The target was an MbcA/ParS/Xre antitoxin family protein from Paenibacillus.

Target sequence: MSDIYDIYGEKYNKDSWQKFVDIHQELYDPIDPLLKTKMSQTTIPKDIQIVLLAKLGEYTFQWIERTIPALDHQTPLSYLQTEQGTNALRAAIMRMPN

Starting minibinder sequence: MKMTEEEFIKAAIQNNWLLNYIDDDIEPAKTFKDYIEAIKKAIEYGQIPEDWVSVSVIKKGDKYIYKLYDADGNEYEFDTQEELYEFYKENYLQ

Predicted complex (target, then binder):
């Protein structure tokens, strides 16, 4: 049986993700440079940084450490430990409309 | 028909639901207007279908509320994830 991590990876589509990043760019551009600097000190890929800051602002720094039910009660940071998990996280983020 | 939370989340992913877990005690939700605007953008860029379904699992104190909202503007509320999923199968997967 596939687990939730594997199912997200199977649903990941690079072109869809890039379009998702593009629609968040306008919200990202005016964000406080201090938040962008703090985010740049993380290991989070830039495309994900754009989306997370646009959606969550400063709350991003708490969210990445929370256990999230939709991530099989894992943290976003734990997904980011592998390339496969990073793509799974991208697919999951696109399904979380808040 | 009992479902585990894992089975419910798998069903959500397989059916391309928008899925949100909300804790009323911790996080203010975005306004309903902001939520609808996000959906319209996702449709424009091909991320979700025009006949989308959105599911919210809301923790309110020590109980859970399960809401389904669809593209026609219908909203339904259930006491359990099983009831929501059975309703979805009957009304959206024909």
């Amino acid at each position: 049986m596939s687990d939730i991590y594997d199912i997200y990876g199977e649903k990941y589509n690079k072109d869809s993700w890039q379009k998702f990043v593009d629609i968040h760019q306008e919200l990202y551009d005016p964000i406080d440079p201090l938040l962008k600097t703090k985010m740049s000190q993380t290991t989070i890929p830039k495309d994900i940084q754009i989306v997370l800051l646009a959606k969550l602002g400063e709350y991003t720094f708490q969210w990445i450490e929370r256990t999230i039910p939709a991530l099989d009660h894992q943290t976003p940071l734990s997904y980011l430990q592998t390339e496969q998990g990073t793509n799974a996280l991208r697919a999951a983020i696109m399904r979380m409309p808040n | 028909m009992k479902m585990t939370e894992e089975e419910f989340i798998k069903a959500a992913i397989q059916n391309n639901w928008l899925l949100n877990y909300i804790d009323d005690d911790i996080e203010p939700a975005k306004t309903f207007k902001d939520y609808i605007e996000a959906i319209k953008k996702a449709i424009e860029y091909g991320q979700i279908p025009e006949d989308w379904v959105s599911v919210s699992v809301i923790k309110k104190g020590d109980k859970y509320i399960y809401k389904l909202y669809d593209a026609d503007g219908n909203e339904y509320e259930f006491d359990t994830q099983e009831e929501l999923y059975e309703f979805y199968k009957e009304n959206y997967l024909q």

All structures and binding outcomes described here were predicted by computation, and none was measured.

## Round 1: L18Q and Y35I

Together, the binder swaps L18Q and Y35I were predicted to be damaging, and the starting design was retained. Leu18, in the binder's first strand, had rested against target Arg95 and Pro97, while Tyr35, in its second helix, also met Pro97. The variant could not be placed reliably on the target. A polar glutamine may cover the proline poorly, but the two effects were not separated.

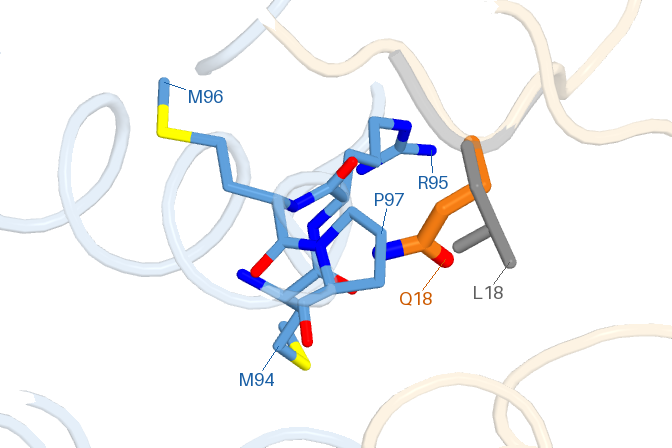
L18Q is overlaid on the earlier pose near target Arg95 and Pro97, with the old side chain gray, the new one orange and target residues blue. Dashes in these pictures mark polar contacts in a single prediction; only those that persist from model to model count as bonds in the text.

## Round 2: Y21L and E27H

Y21L with E27H was expected to reduce affinity and was dropped. Tyr21 of the first strand had lain against target Pro69, whereas loop residue Glu27 had no consistent partner. No dependable binding mode emerged. Aromatic rings stack well on proline, so losing the ring was a plausible cause, although E27H may have contributed.

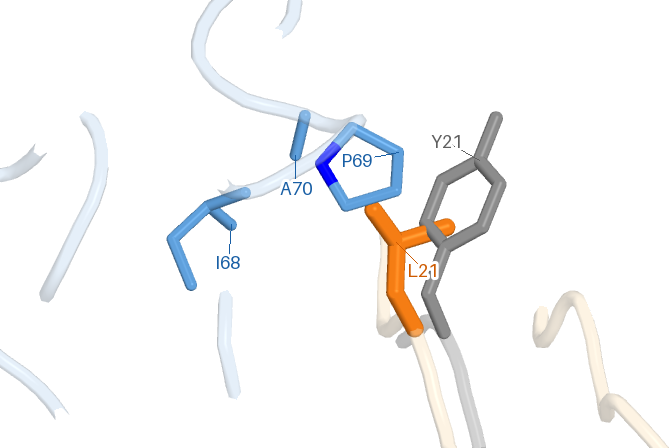
Y21L is superimposed on the earlier pose beside target Ile68, Pro69 and Ala70.

## Round 3: E5A and L19D

The combination of E5A and L19D was predicted to be severely damaging and was discarded. Glu5, in the first helix, had hydrogen-bonded to target His73, and strand residue Leu19 had paired backbone to backbone with target Arg95. The variant's placement was uncertain. Aspartate is charged and ill suited to strands, so it may have disturbed that pairing.

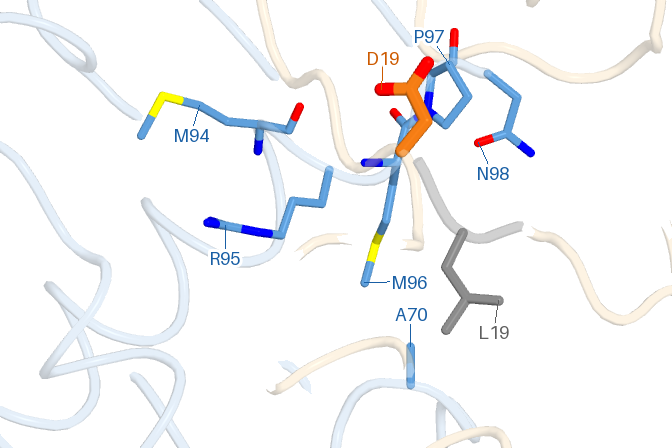
L19D is shown on the earlier pose with target Ala70 and Met94 through Asn98.

## Round 4: E5K

E5K was predicted to be tolerated but offered no gain, so the starting design stayed. The hydrogen bond from Glu5 to target His73 gave way to a glancing lysine contact, while binder Ile13 gained contacts with target Ile4 and Lys11. The bond therefore seemed dispensable, pointing to L19D as the likelier problem in round 3.

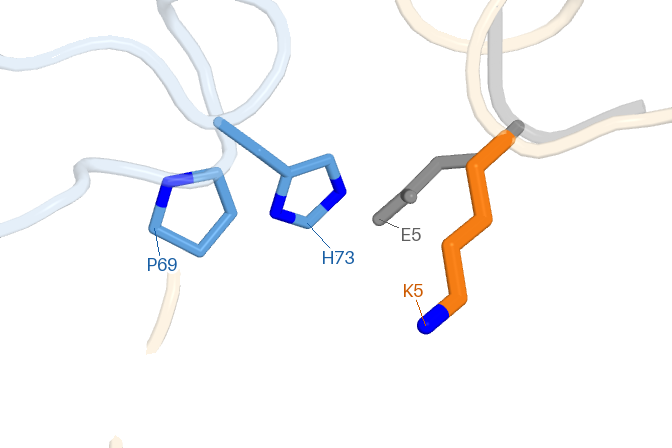
E5K is shown beside target Pro69 and His73.

## Round 5: L18F and Y35L

L18F and Y35L were expected to leave affinity about unchanged and were not adopted. Like the residues they replaced, Phe18 covered target Arg95 and Pro97, and Leu35 met Pro97. Binder Ile13 also reached target Lys11. This patch apparently accepted nonpolar side chains of different shapes.

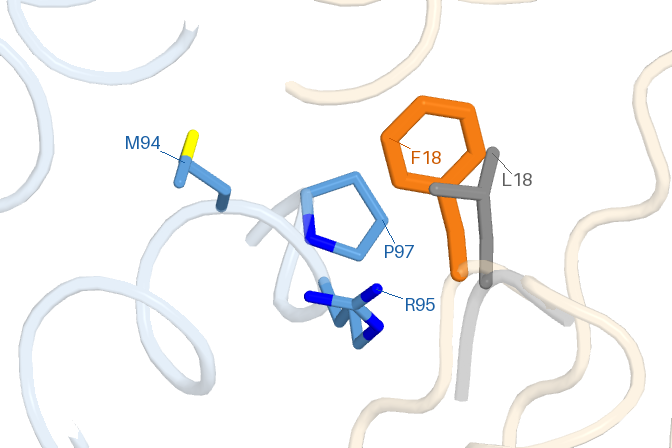
L18F appears with target Met94, Arg95 and Pro97.

## Round 6: W17Q

The single swap W17Q was expected to reduce affinity sharply and was rejected. Trp17, in a binder loop, had only grazed target Arg95, yet the variant had no credible docked arrangement. That light contact did not explain the result. The large ring may instead have supported the loop leading into the first strand.

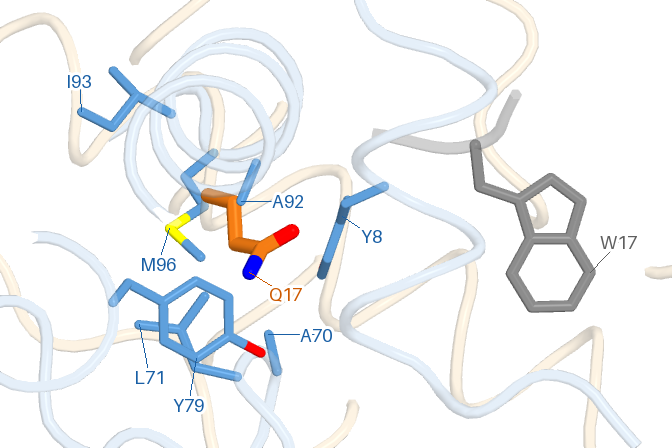
W17Q is overlaid on the earlier pose among target residues including Tyr8, Ala70 and Met96.

## Round 7: W17E and K30N

Pairing W17E with K30N was predicted to be damaging, and neither was kept. Both loop residues had made only faint contacts, Trp17 with target Arg95 and Lys30 with target Lys55 and Asn98. The new contacts could not be assigned with confidence. The result fitted a structural role for tryptophan, without excluding an effect of K30N.

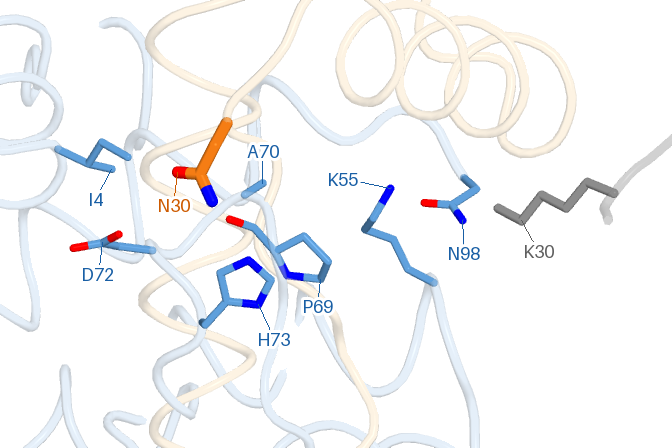
K30N is superimposed on the earlier pose, with Lys55 and Asn98 among the target residues drawn.

## Round 8: N20T and Q47W

N20T plus Q47W was expected to reduce affinity, leaving the starting sequence as the best design so far. Strand residue Asn20 had touched target Pro97 and hydrogen-bonded to Asn98, while loop residue Gln47 leaned on target Phe20. No reliable complex was obtained. Either a lost hydrogen bond or crowding by tryptophan could have been responsible.

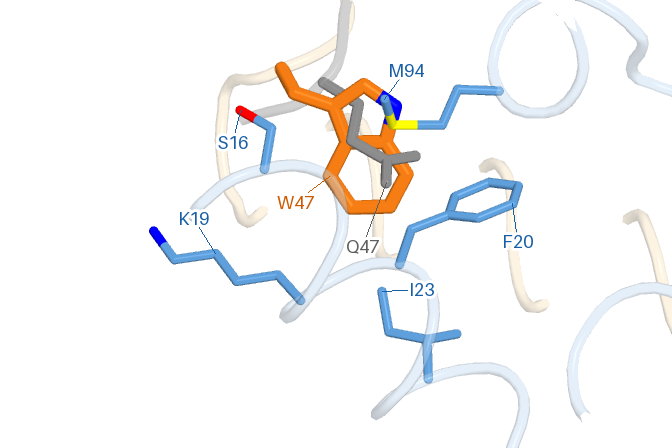
Q47W is shown near target Phe20, Ile23 and Met94.

## Round 9: E6K and N16D

E6K and N16D were jointly predicted to be advantageous, and both were carried forward. In the first helix, Lys6 kept the contact Glu6 had made with target Ile4 and added salt bridges to Asp3 and Asp72. In the following loop, the hydrogen bond from Asn16 to target Arg95 was replaced by salt bridges from Asp16 to Lys11 and Arg95. Each swap complemented nearby target charges, although their separate shares were unknown.

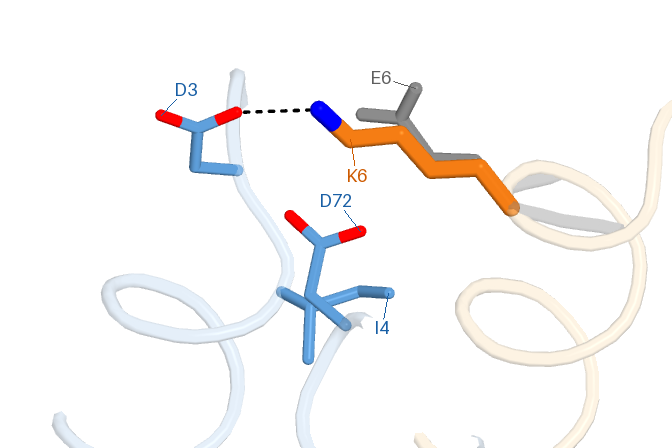
E6K appears with target Asp3, Ile4 and Asp72.

## Round 10: N20F and Y35L

Adding N20F and Y35L to the best design so far was predicted to be damaging, so both were dropped. The new phenylalanine touched target Pro97, as Asn20 had, but Leu35 did not maintain the contact Tyr35 had made with that proline. Binder Lys6 gained packing against target Asp72. Because Y35L had been tolerated in round 5, N20F was the stronger suspect, though the surrounding sequence differed.

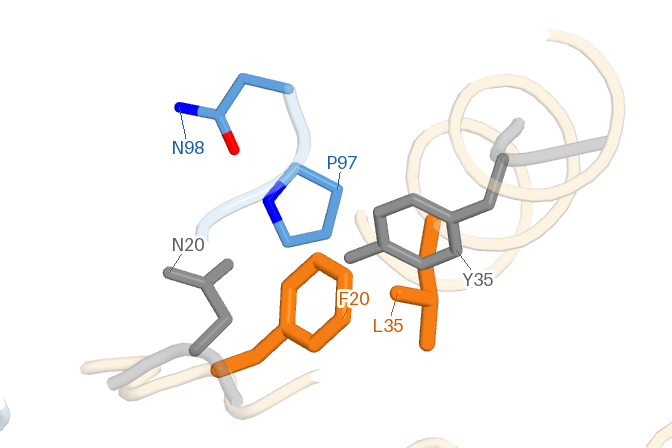
N20F and Y35L are shown beside target Pro97 and Asn98.

## Round 11: W52G

W52G was expected to enhance affinity greatly and became part of the best design so far. Neither tryptophan nor glycine at this loop position contacted the target consistently. Elsewhere, binder Tyr45 gained packing against target Phe20, and Gln47 formed a hydrogen bond to the backbone of target Met94. Binder Lys6 lost its salt bridge to Asp3, and Tyr35 its contact with Pro97. The benefit was probably indirect, with removal of the bulky ring perhaps letting Tyr45 and Gln47 settle against the target.

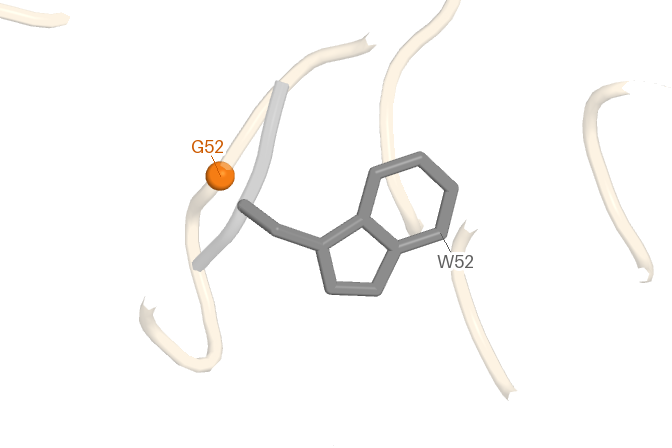
W52G is shown with no target residue near enough to draw.

## Round 12: Y45V

Y45V was predicted to be highly damaging, and tyrosine was retained. From the second helix, Tyr45 had spanned target Phe20, Ile23 and His24, whereas the valine variant found no convincing position. A short, branched side chain probably could not cover this largely nonpolar helical surface.

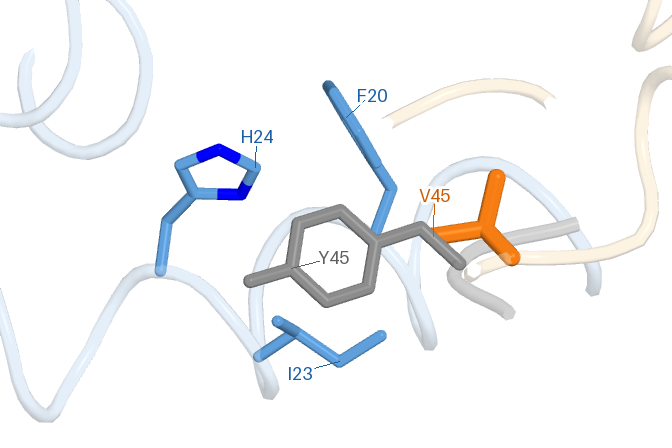
Y45V is overlaid on the earlier pose beside target Phe20, Ile23 and His24.

## Round 13: Y21H

With Y21H, affinity was expected to fall steeply, and the swap was rejected. Tyr21 had rested on target Pro69, but the histidine variant could not be docked with confidence. Histidine's smaller, more polar ring may be a poor partner for proline, suggesting that aromatic character alone was insufficient.

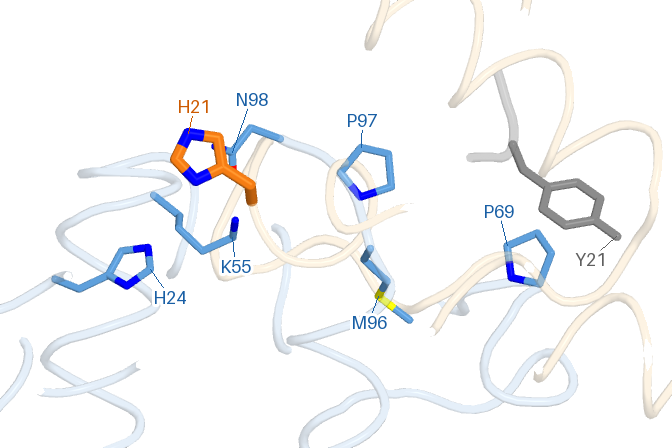
Y21H is shown on the earlier pose with target residues including Pro69, Met96 and Pro97.

## Round 14: Y21F and S54I

Y21F combined with S54I was predicted to be advantageous, and both joined the best design so far. Phe21 preserved the tyrosine's contact with target Pro69 and also reached Ala70. In the second strand, Ile54 brushed target Pro97, where Ser54 had lacked a stable partner. A better nonpolar fit at position 21 was a plausible explanation, but neither swap was tested alone.

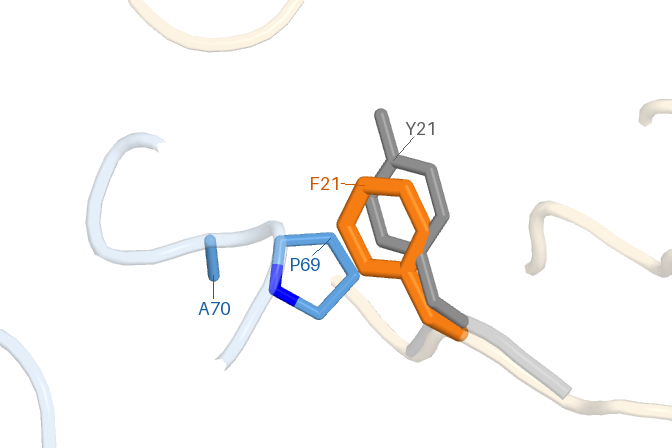
Y21F appears next to target Pro69 and Ala70.

## Round 15: Q47Y

The swap Q47Y was expected to reduce affinity and was set aside. Tyrosine still touched target Phe20 but lacked the hydrogen bonds that Gln47 had made to the backbone of target Met94 and Met96. Binder Tyr45 also lost contact with target Phe20 and His24, and Ile13 with Arg95. A slender amide seemed to suit this site better than a large ring, consistent with round 8.

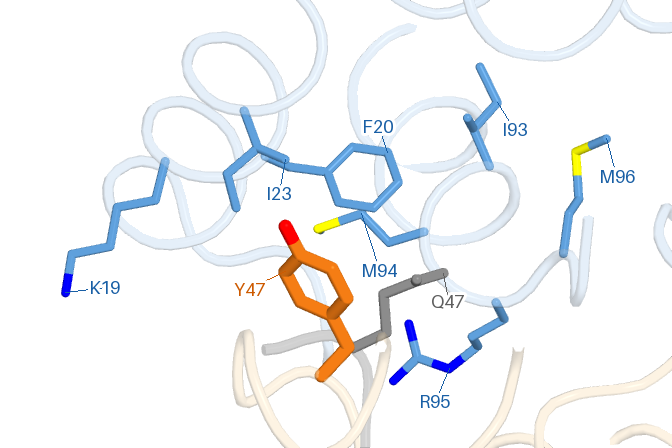
Q47Y is shown near target Phe20, Met94 and Met96.

## Round 16: D16Q

D16Q was predicted to be tolerated, with no clear benefit, so Asp16 remained. Its salt bridges to target Lys11 and Arg95 were replaced by a backbone hydrogen bond to Arg95. Binder Trp17 and Gln47 also gained backbone hydrogen bonds to Arg95, while Glu5 lost packing against target His73 and Ile13 against Arg95. The new bonds may have offset the losses, or the charge at position 16 may have mattered little.

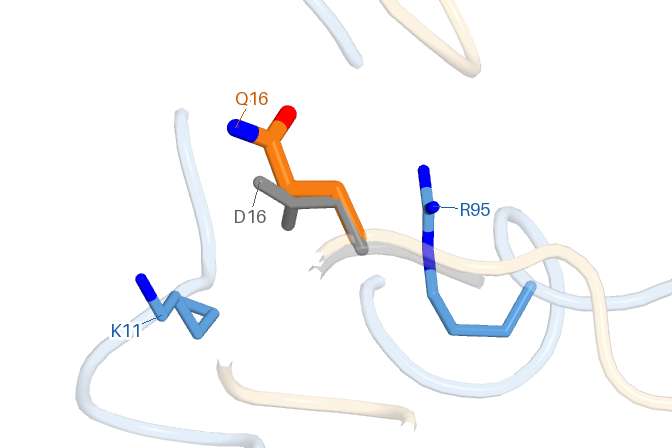
D16Q appears with target Lys11 and Arg95.

## The resulting design and the target's preferences

The best design overall came from round 14 and carried E6K, N16D, Y21F, W52G and S54I. Its interface was modelled with confidence, and it was expected to bind far better than the starting design.

Final sequence: MKMTEKEFIKAAIQNDWLLNFIDDDIEPAKTFKDYIEAIKKAIEYGQIPEDGVIVSVIKKGDKYIYKLYDADGNEYEFDTQEELYEFYKENYLQ

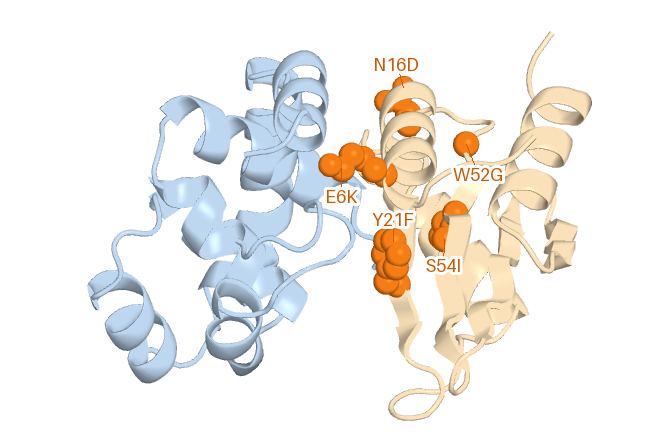
The whole final complex is shown with the target pale blue, the binder pale orange and side chains that differ from the start as orange spheres.

The predictions favored a first helix that laid Ile9 and Ile13 against target Ile4, Ile7, Tyr8 and Ala70, with Lys6 and Lys10 meeting the acidic Asp72 and Asp3. Binder position 5 accepted either glutamate or lysine, and position 16 either aspartate or glutamine. In the first strand, they favored Leu19 paired with the backbone of target Arg95, leucine or phenylalanine at 18 over Pro97, asparagine at 20, and phenylalanine or tyrosine at 21 against Pro69. Around target Phe20, the preferred binder residues were a broad aromatic at 45 and a glutamine at 47 able to bond to the target backbone.

Outside the main contacts, the predictions favored tryptophan at binder position 17 but glycine at 52. They argued against glutamine at 17, histidine at 21, valine at 45 and large rings at 47. Glutamate at 17, glutamine at 18, aspartate at 19, threonine or phenylalanine at 20 and leucine at 21 also appeared unfavorable, though that evidence came only from paired swaps.